Side-chain swaps in a minibinder against a DUF952 protein

The target is a DUF952 domain-containing protein from Chloroflexota.

Target sequence: MGGAGGSVFRWSISVNVIYHLVHADYWRDLDPTAPYLPADFESDGFTHCTRGLDLLIQVANTYYRDVDGEFLLLEIVESLVSAEVKYEDGFPHIYGPLNRDAIVAIHKMPRHADGCFEAPVNPIKTSSPLVAAG

Starting binder: PDLDKMSLQELAEEFLKVAKNFHLKTVKKLTQQQREDYKDIVATFYNNVKQWQEGEDTDPELLAAIIRDQINTLLERKKEILQ

Structure prediction before any mutation:
Amino acid sequence: MGGAGGSVFRWSISVNVIYHLVHADYWRDLDPTAPYLPADFESDGFTHCTRGLDLLIQVANTYYRDVDGEFLLLEIVESLVSAEVKYEDGFPHIYGPLNRDAIVAIHKMPRHADGCFEAPVNPIKTSSPLVAAG
Amino acid sequence: PDLDKMSLQELAEEFLKVAKNFHLKTVKKLTQQQREDYKDIVATFYNNVKQWQEGEDTDPELLAAIIRDQINTLLERKKEILQ
Repeated sequence: MGGAGGSVFRWSISVNVIYHLVHADYWRDLDPTAPYLPADFESDGFTHCTRGLDLLIQVANTYYRDVDGEFLLLEIVESLVSAEVKYEDGFPHIYGPLNRDAIVAIHKMPRHADGCFEAPVNPIKTSSPLVAAG
Repeated sequence: PDLDKMSLQELAEEFLKVAKNFHLKTVKKLTQQQREDYKDIVATFYNNVKQWQEGEDTDPELLAAIIRDQINTLLERKKEILQ
């Protein structure tokens, strides 16, 4: 078994994950058998995502800090999204309905009393993006 | 492709390629049960890879064997559905 370079057996497996934030009330009322469209899809023409959890939290705190209620984080494997994904200003945008099989995890977004969002916390391990390059 | 010669990284990338192709080729032909079964395979793959990356005490050869089995399952089901 020659030729193995690095000493790390826990190398990063390339699964490109993108994140989407959705109000829990809106999500609850959707038909779970239909592809997902965000509430603003008719006006925006796409679903807003981020590459990276840190950027998702920045977006949440910039645009949603004053919006009451619980928000959900959708973890999406980009390569499994059937609609076109375009990167615009560094943000992935999904131009069409989001097939639900591409959504691999859903987390509640923690909030402080002042409305500020924090990263979701696992009791043993943090939820982190997989390596973005495929 | 020869799955037995792929690294764990290569197997994970191959799974995603096979899964995307499965979805694109079969999306209008699956029963609801088949759709749920496919979603379970994808979610299991993702959770297994995530747990491994986070330091789960899993034998990497076991994870590789699981991913090979998942790839072969999707290839076989695609063949059956498209016949």

All structures and binding outcomes here are computer predictions, not measurements.

Would arginine in place of the binder's Leu30, a loop residue with no lasting target contact, be preferred for engaging the target? Yes, it is predicted to bind better. Arg30 forms a salt bridge with target Asp101, which probably favors a positive neighbour over a greasy one. The binder shifts, bringing its Val42 against target Leu80 and its Trp52 against target Trp11, while its Tyr38 loses a hydrogen bond to Asp101. This variant becomes the reference, the best design so far, on which further swaps are made.

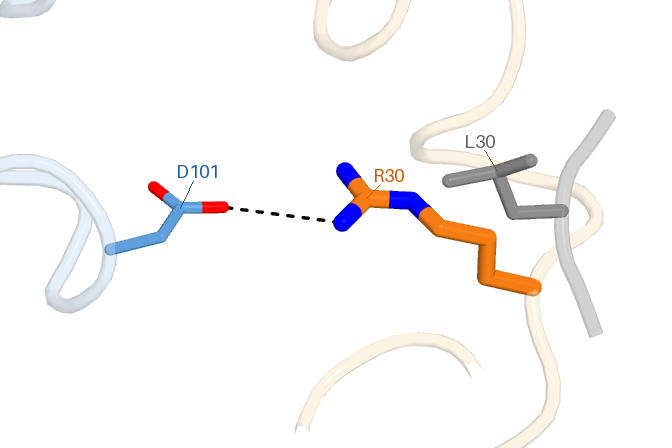
Arginine in place of Leu30 near target Asp101, with the old side chain gray, the new one orange and the target blue. In every panel, a dashed line is a polar contact in that particular model; a bond that most other predictions lack is treated as absent in the text.

Is there any binding benefit from lysine in place of Arg35, which grazes target Thr33 from the binder's second helix? Neither benefit nor harm is predicted, so Arg35 stays. Lysine keeps the charge and makes no firm contact, suggesting a peripheral position.

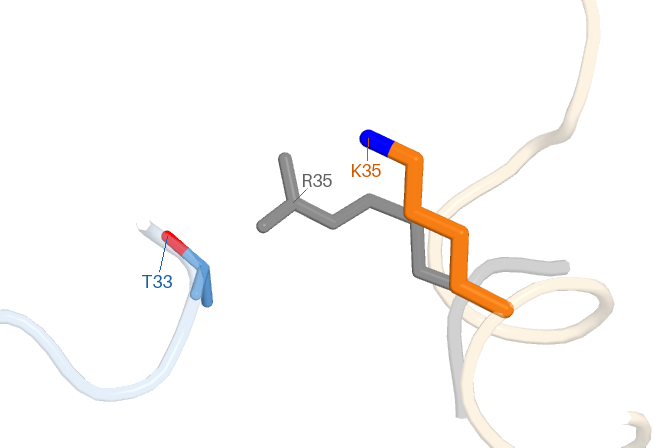
Lysine in place of Arg35, near target Thr33.

Does alanine in place of Gln51, which rests against target Thr126 from the second helix, make binding less or more avid? The two designs are predicted to bind about equally, and the reference stands. Alanine gives up the contact, which is apparently worth little.

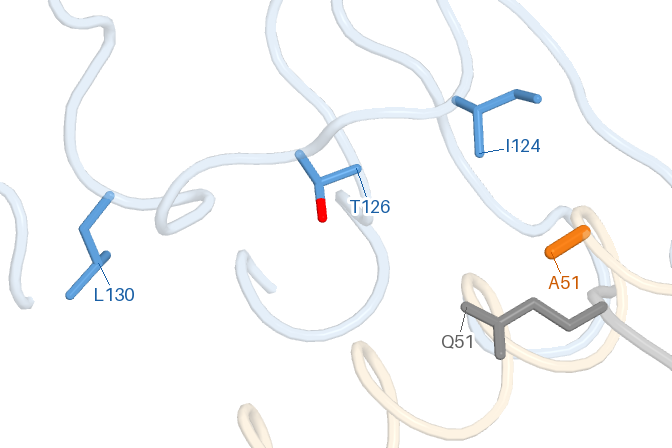
Alanine in place of Gln51, with target Ile124, Thr126 and Leu130.

How does glutamate in place of Gln9, a first-helix residue lying against target Trp11, alter recognition? Predicted recognition worsens, so Gln9 stays. Glutamate still touches Trp11, but the binder moves and its Leu8 and Trp52 leave target Ile13. A negative charge may suit this loop less well than a neutral amide.

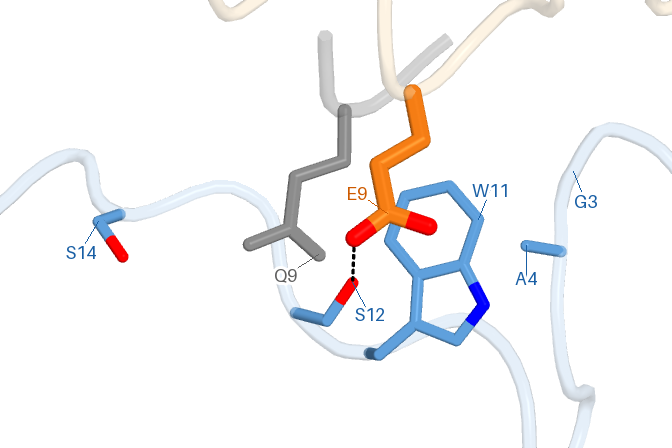
Glutamate in place of Gln9, with target Trp11, Ser12 and Ser14.

Should we expect a boost from valine in place of Ala43, a second-helix residue with no regular target partner? Yes, a boost is predicted, and Val43 joins the reference. Valine only brushes target Val104, but binder Lys39 gains hydrogen bonds to the backbone of target Arg100 and Ile103. The larger side chain may help indirectly, by settling the helix.

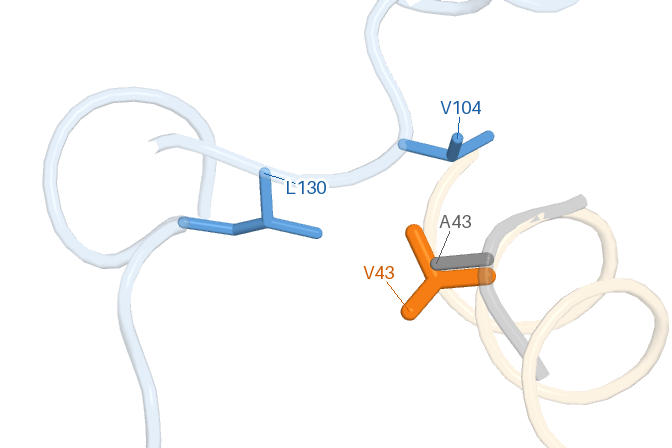
Valine in place of Ala43, with target Val104 and Leu130.

In the binder's second helix, Tyr38 lies against target Asp101, while Lys50 forms a salt bridge with target Glu75 and touches Ile124. Would arginine in place of Tyr38, with leucine in place of Lys50, be preferred? No, the reference is predicted to bind better. Arg38 adds a salt bridge to Asp101, while Leu50 keeps Ile124 but cannot pair with Glu75. The binder shifts, and its Lys39 loses its hydrogen bonds to the target backbone. The losses may outweigh the gains, though this trial cannot separate the swaps.

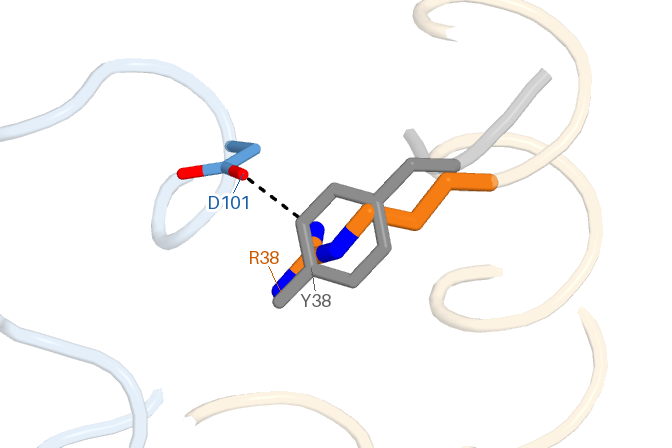
Arginine in place of Tyr38, beside target Asp101.

Binder Arg30 pairs with target Asp101, and the second helix's Glu54 touches target Ile124. Is there any benefit from asparagine in place of Arg30, with tryptophan in place of Glu54? The prediction shows no real gain or loss, and neither is kept. The salt bridge disappears, Trp54 meets target Lys125, and in the shifted binder Tyr38 regains its hydrogen bond to Asp101. These changes may offset one another.

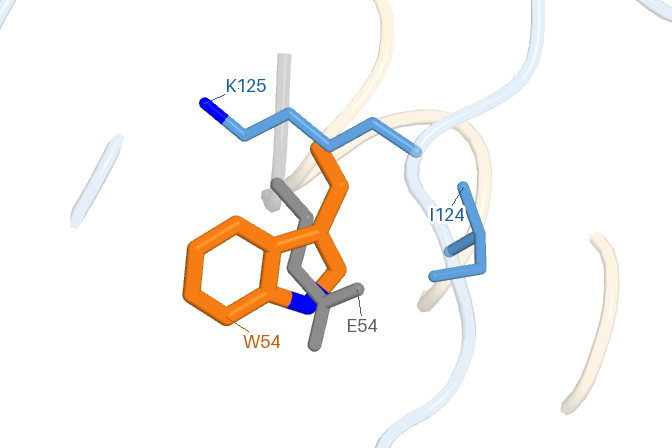
Tryptophan in place of Glu54, with target Ile124 and Lys125.

Gln53, in the second helix, touches target Ile13 and hydrogen-bonds to its backbone. Is binding less or more avid with tryptophan in place of Gln53? It is computed to be about equally avid, so the reference holds. Tryptophan preserves the hydrogen bond and leans on target Val15 and Ser127 instead of Ile13, apparently an even trade.

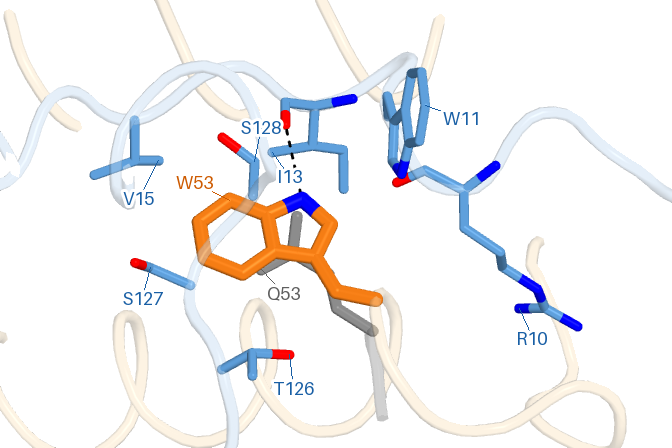
Tryptophan in place of Gln53, with target Ile13, Val15 and Ser127.

Binder Gln9 now only skims target Ser12 and Ser14. How does glutamate in place of Gln9 alter recognition in this setting? Recognition worsens in the prediction, and the swap is dropped. Glutamate finds no stable partner, and although binder Glu13 reaches Ser14, binder Gln53 loses its packing against target Ile13. A second decline strengthens the inference that negative charge is unwelcome here.

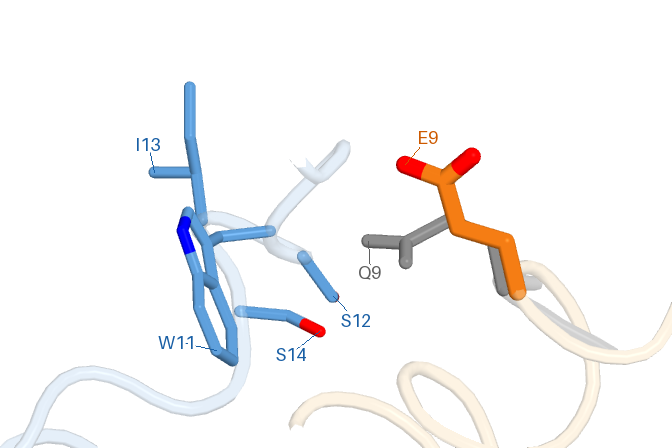
Glutamate in place of Gln9, with target Trp11, Ser12, Ile13 and Ser14.

Should we expect a boost from histidine in place of Leu16, which sits against target Leu80 from the first helix? No, expect a large decline, so Leu16 stays. Histidine instead meets target Ser14, Val15 and Asn16, hydrogen-bonding to the Ser14 backbone. As the binder repositions, its Lys20 loses a bond to the target's Val81 backbone, and its His23 leaves target Asn99 and Asp101. A polar ring is probably a poor substitute for the leucine pairing that holds this helix in place.

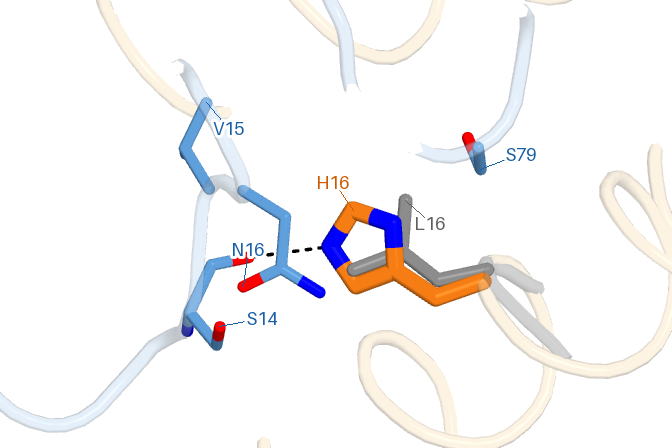
Histidine in place of Leu16, with the old binder overlaid on the new pose beside target Ser14, Val15 and Asn16.

Neither binder Gln51 nor the loop residue Asp57 holds on to the target in the current reference. Would alanine in place of Gln51, with methionine in place of Asp57, be preferred? Yes, the pair is predicted to bind better, and both are carried forward. Ala51 remains out of contact, while the backbone of Met57 hydrogen-bonds to target Arg10. Alanine alone makes no difference on an earlier reference, so methionine is the likelier contributor, perhaps by changing how the loop lies.

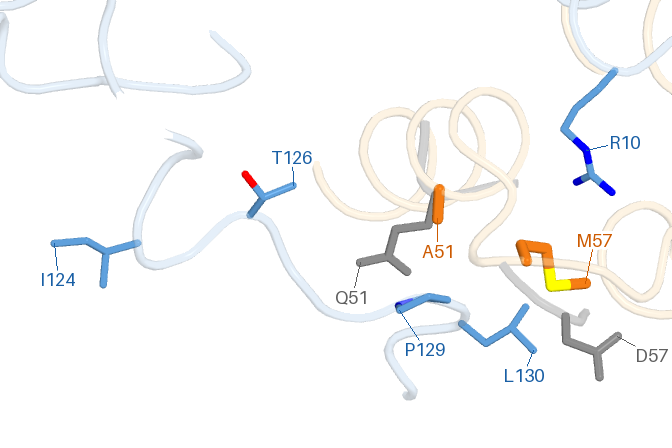
Methionine in place of Asp57 and alanine in place of Gln51, with target Arg10, Ile124 and Thr126.

Leu8 in the first helix touches target Ile13, and binder Arg30 pairs with target Asp101. Is there any benefit from tyrosine in place of Leu8, with leucine in place of Arg30? None: the pair is a large predicted liability and is set aside. Tyr8 still touches Ile13, but the salt bridge is gone and the binder moves. Losing that bridge is a plausible cost, given the first trial, though tyrosine's bulk may also contribute.

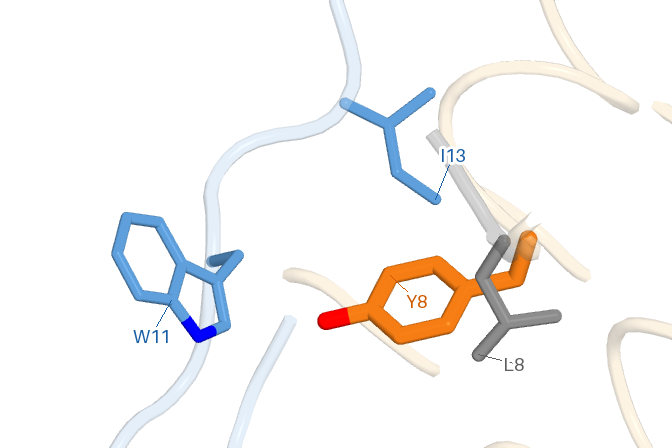
Tyrosine in place of Leu8, with target Trp11 and Ile13.

Does aspartate in place of Thr58, a loop residue just within reach of target Arg10, make binding less or more avid? Predicted binding is about equal, and Thr58 remains. Aspartate does form a salt bridge with Arg10, but such a pair may only repay the cost of drawing its charges away from water.

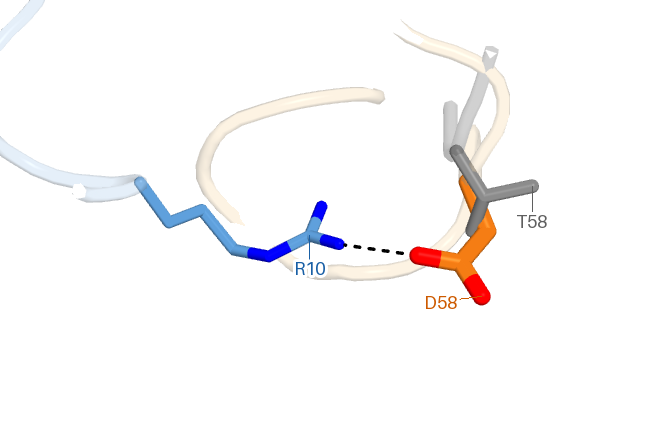
Aspartate in place of Thr58, beside target Arg10.

How does asparagine in place of Gln53, which hydrogen-bonds to the backbone of target Ile13, alter recognition? Predicted recognition improves greatly, making this the new reference. Asn53 keeps the bond and nestles against target Ser12. Binder Gln9 now presses on target Ser14, and binder Lys20 gains contact with target Leu80 and a hydrogen bond to the Ser79 backbone. An amide one carbon shorter may let both helices seat more closely.

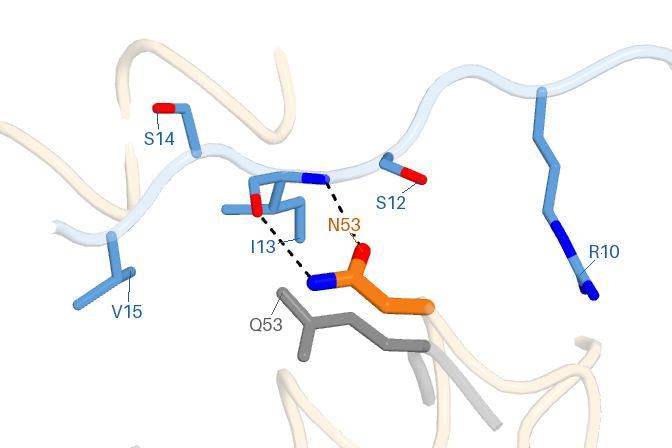
Asparagine in place of Gln53, with target Ser12, Ile13 and Ser14.

Trp52 in the second helix lies against target Arg10 and Ile13 and hydrogen-bonds to the Trp11 backbone. Should we expect glutamine in place of Trp52 to boost binding? No, a decline is predicted, and Trp52 stays. Glutamine touches Trp11 and Ile13 but loses the hydrogen bond and the Arg10 contact. The binder shifts, and its Met57 also lets go of Arg10. Tryptophan's broad, rigid ring probably helps organise this target loop.

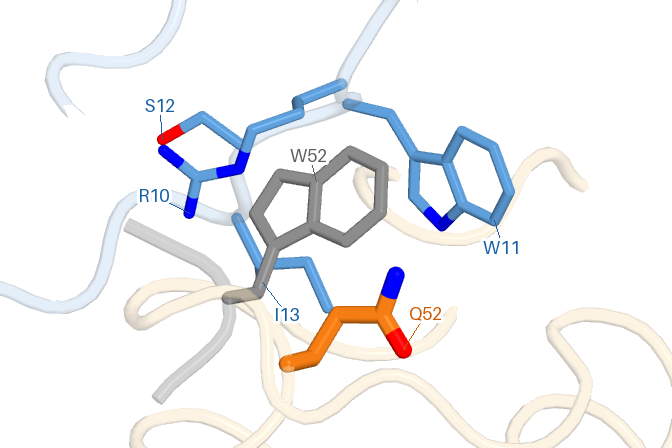
Glutamine in place of Trp52, with target Arg10, Trp11 and Ile13.

Ala12 in the first helix lightly touches target Ile13, while Asp40 in the second has no consistent target contact. Would isoleucine in place of Ala12, with leucine in place of Asp40, be preferred? No, the reference is predicted to bind far better. Ile12 presses against Ile13 and Leu40 finds no partner, while binder Gln9 loses target Ser14 and binder Leu16 loses target Val15. Isoleucine may wedge the first helix away, but neither swap is tested alone.

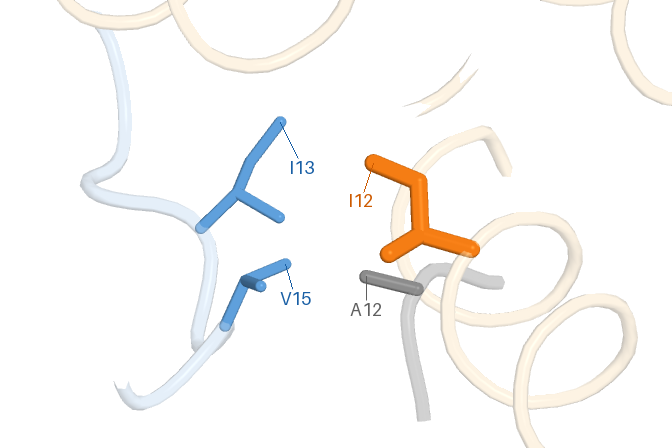
Isoleucine in place of Ala12, with target Ile13 and Val15.

Is there any benefit from lysine in place of Arg35, now that this binder arginine has no persistent target contact? No benefit or harm is predicted, and the reference is unchanged. Lysine also stays clear of the target, which probably explains the tie.

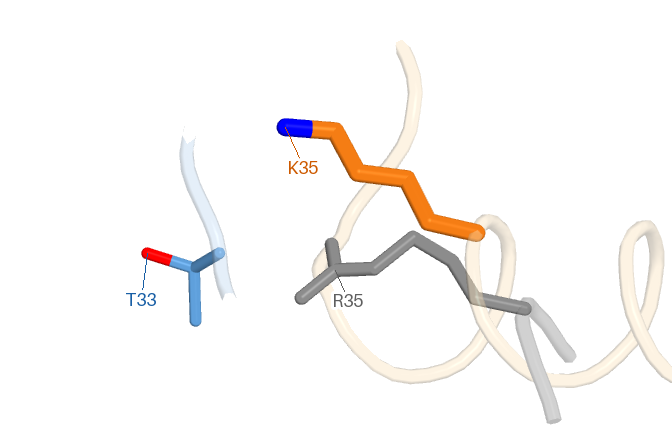
Lysine in place of Arg35, shown with target Thr33.

Does glutamate in place of Leu24, a first-helix residue that grazes target Ser82, make binding less or more avid? Modelled binding is about the same, so Leu24 stays. Glutamate forms no lasting contact, and the faint one it replaces seems dispensable.

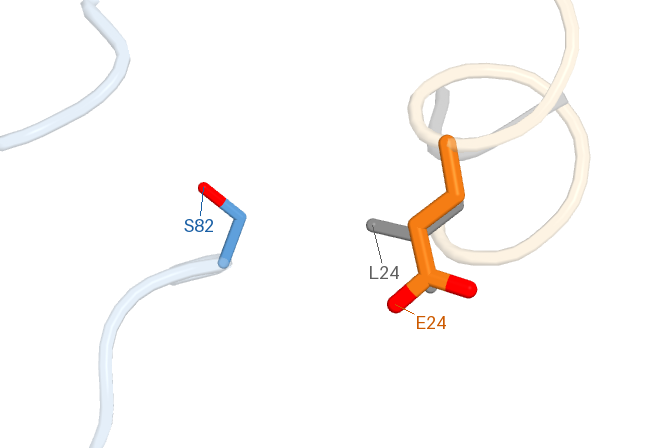
Glutamate in place of Leu24, near target Ser82.

The best design overall carries Arg30, Val43, Ala51, Asn53 and Met57. It is predicted to bind far better than the start, and its interface is modelled with confidence.

Final binder: PDLDKMSLQELAEEFLKVAKNFHLKTVKKRTQQQREDYKDIVVTFYNNVKAWNEGEMTDPELLAAIIRDQINTLLERKKEILQ

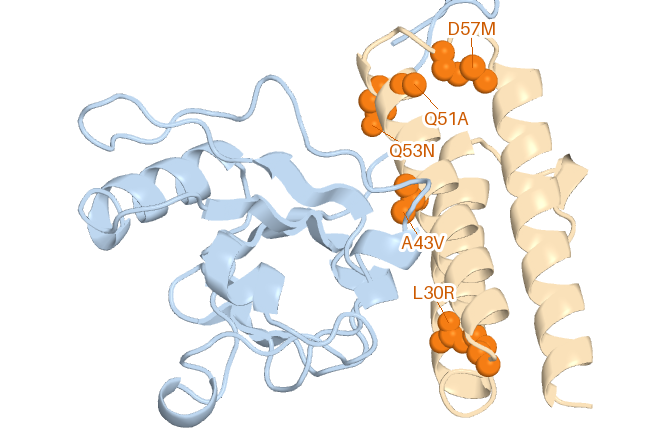
The final complex, with the target pale blue, the binder pale orange and side chains that differ from the start as orange spheres.

Along the target loop from Arg10 to Val15, the predictions favor close packing and hydrogen bonds to the backbone. The binder supplies these through neutral Gln9, aromatic Trp52 and the short amide of Asn53, while its Leu8 and Val49 cover target Ile13 and its Met57 backbone holds Arg10. Target Leu80 suits nonpolar partners, here Leu16 and Val42, with binder Lys20 bonding to the neighbouring backbone. Around target Asp101, the favored binder has arginine over leucine at 30, alongside His23, Tyr38 and Lys39, with valine over alanine at 43. Binder Tyr46 spans target Val17, Glu75, Val77 and Val104, although no trial tests it.

The predictions argue against glutamate at binder position 9, histidine at 16 and glutamine at 52. Paired swaps cast less certain doubt on added bulk at 8 or 12, arginine at 38 and leucine at 40 or 50. An extra salt bridge or hydrogen bond is not always enough, and the favored side chains are those that also leave the rest of the interface well seated.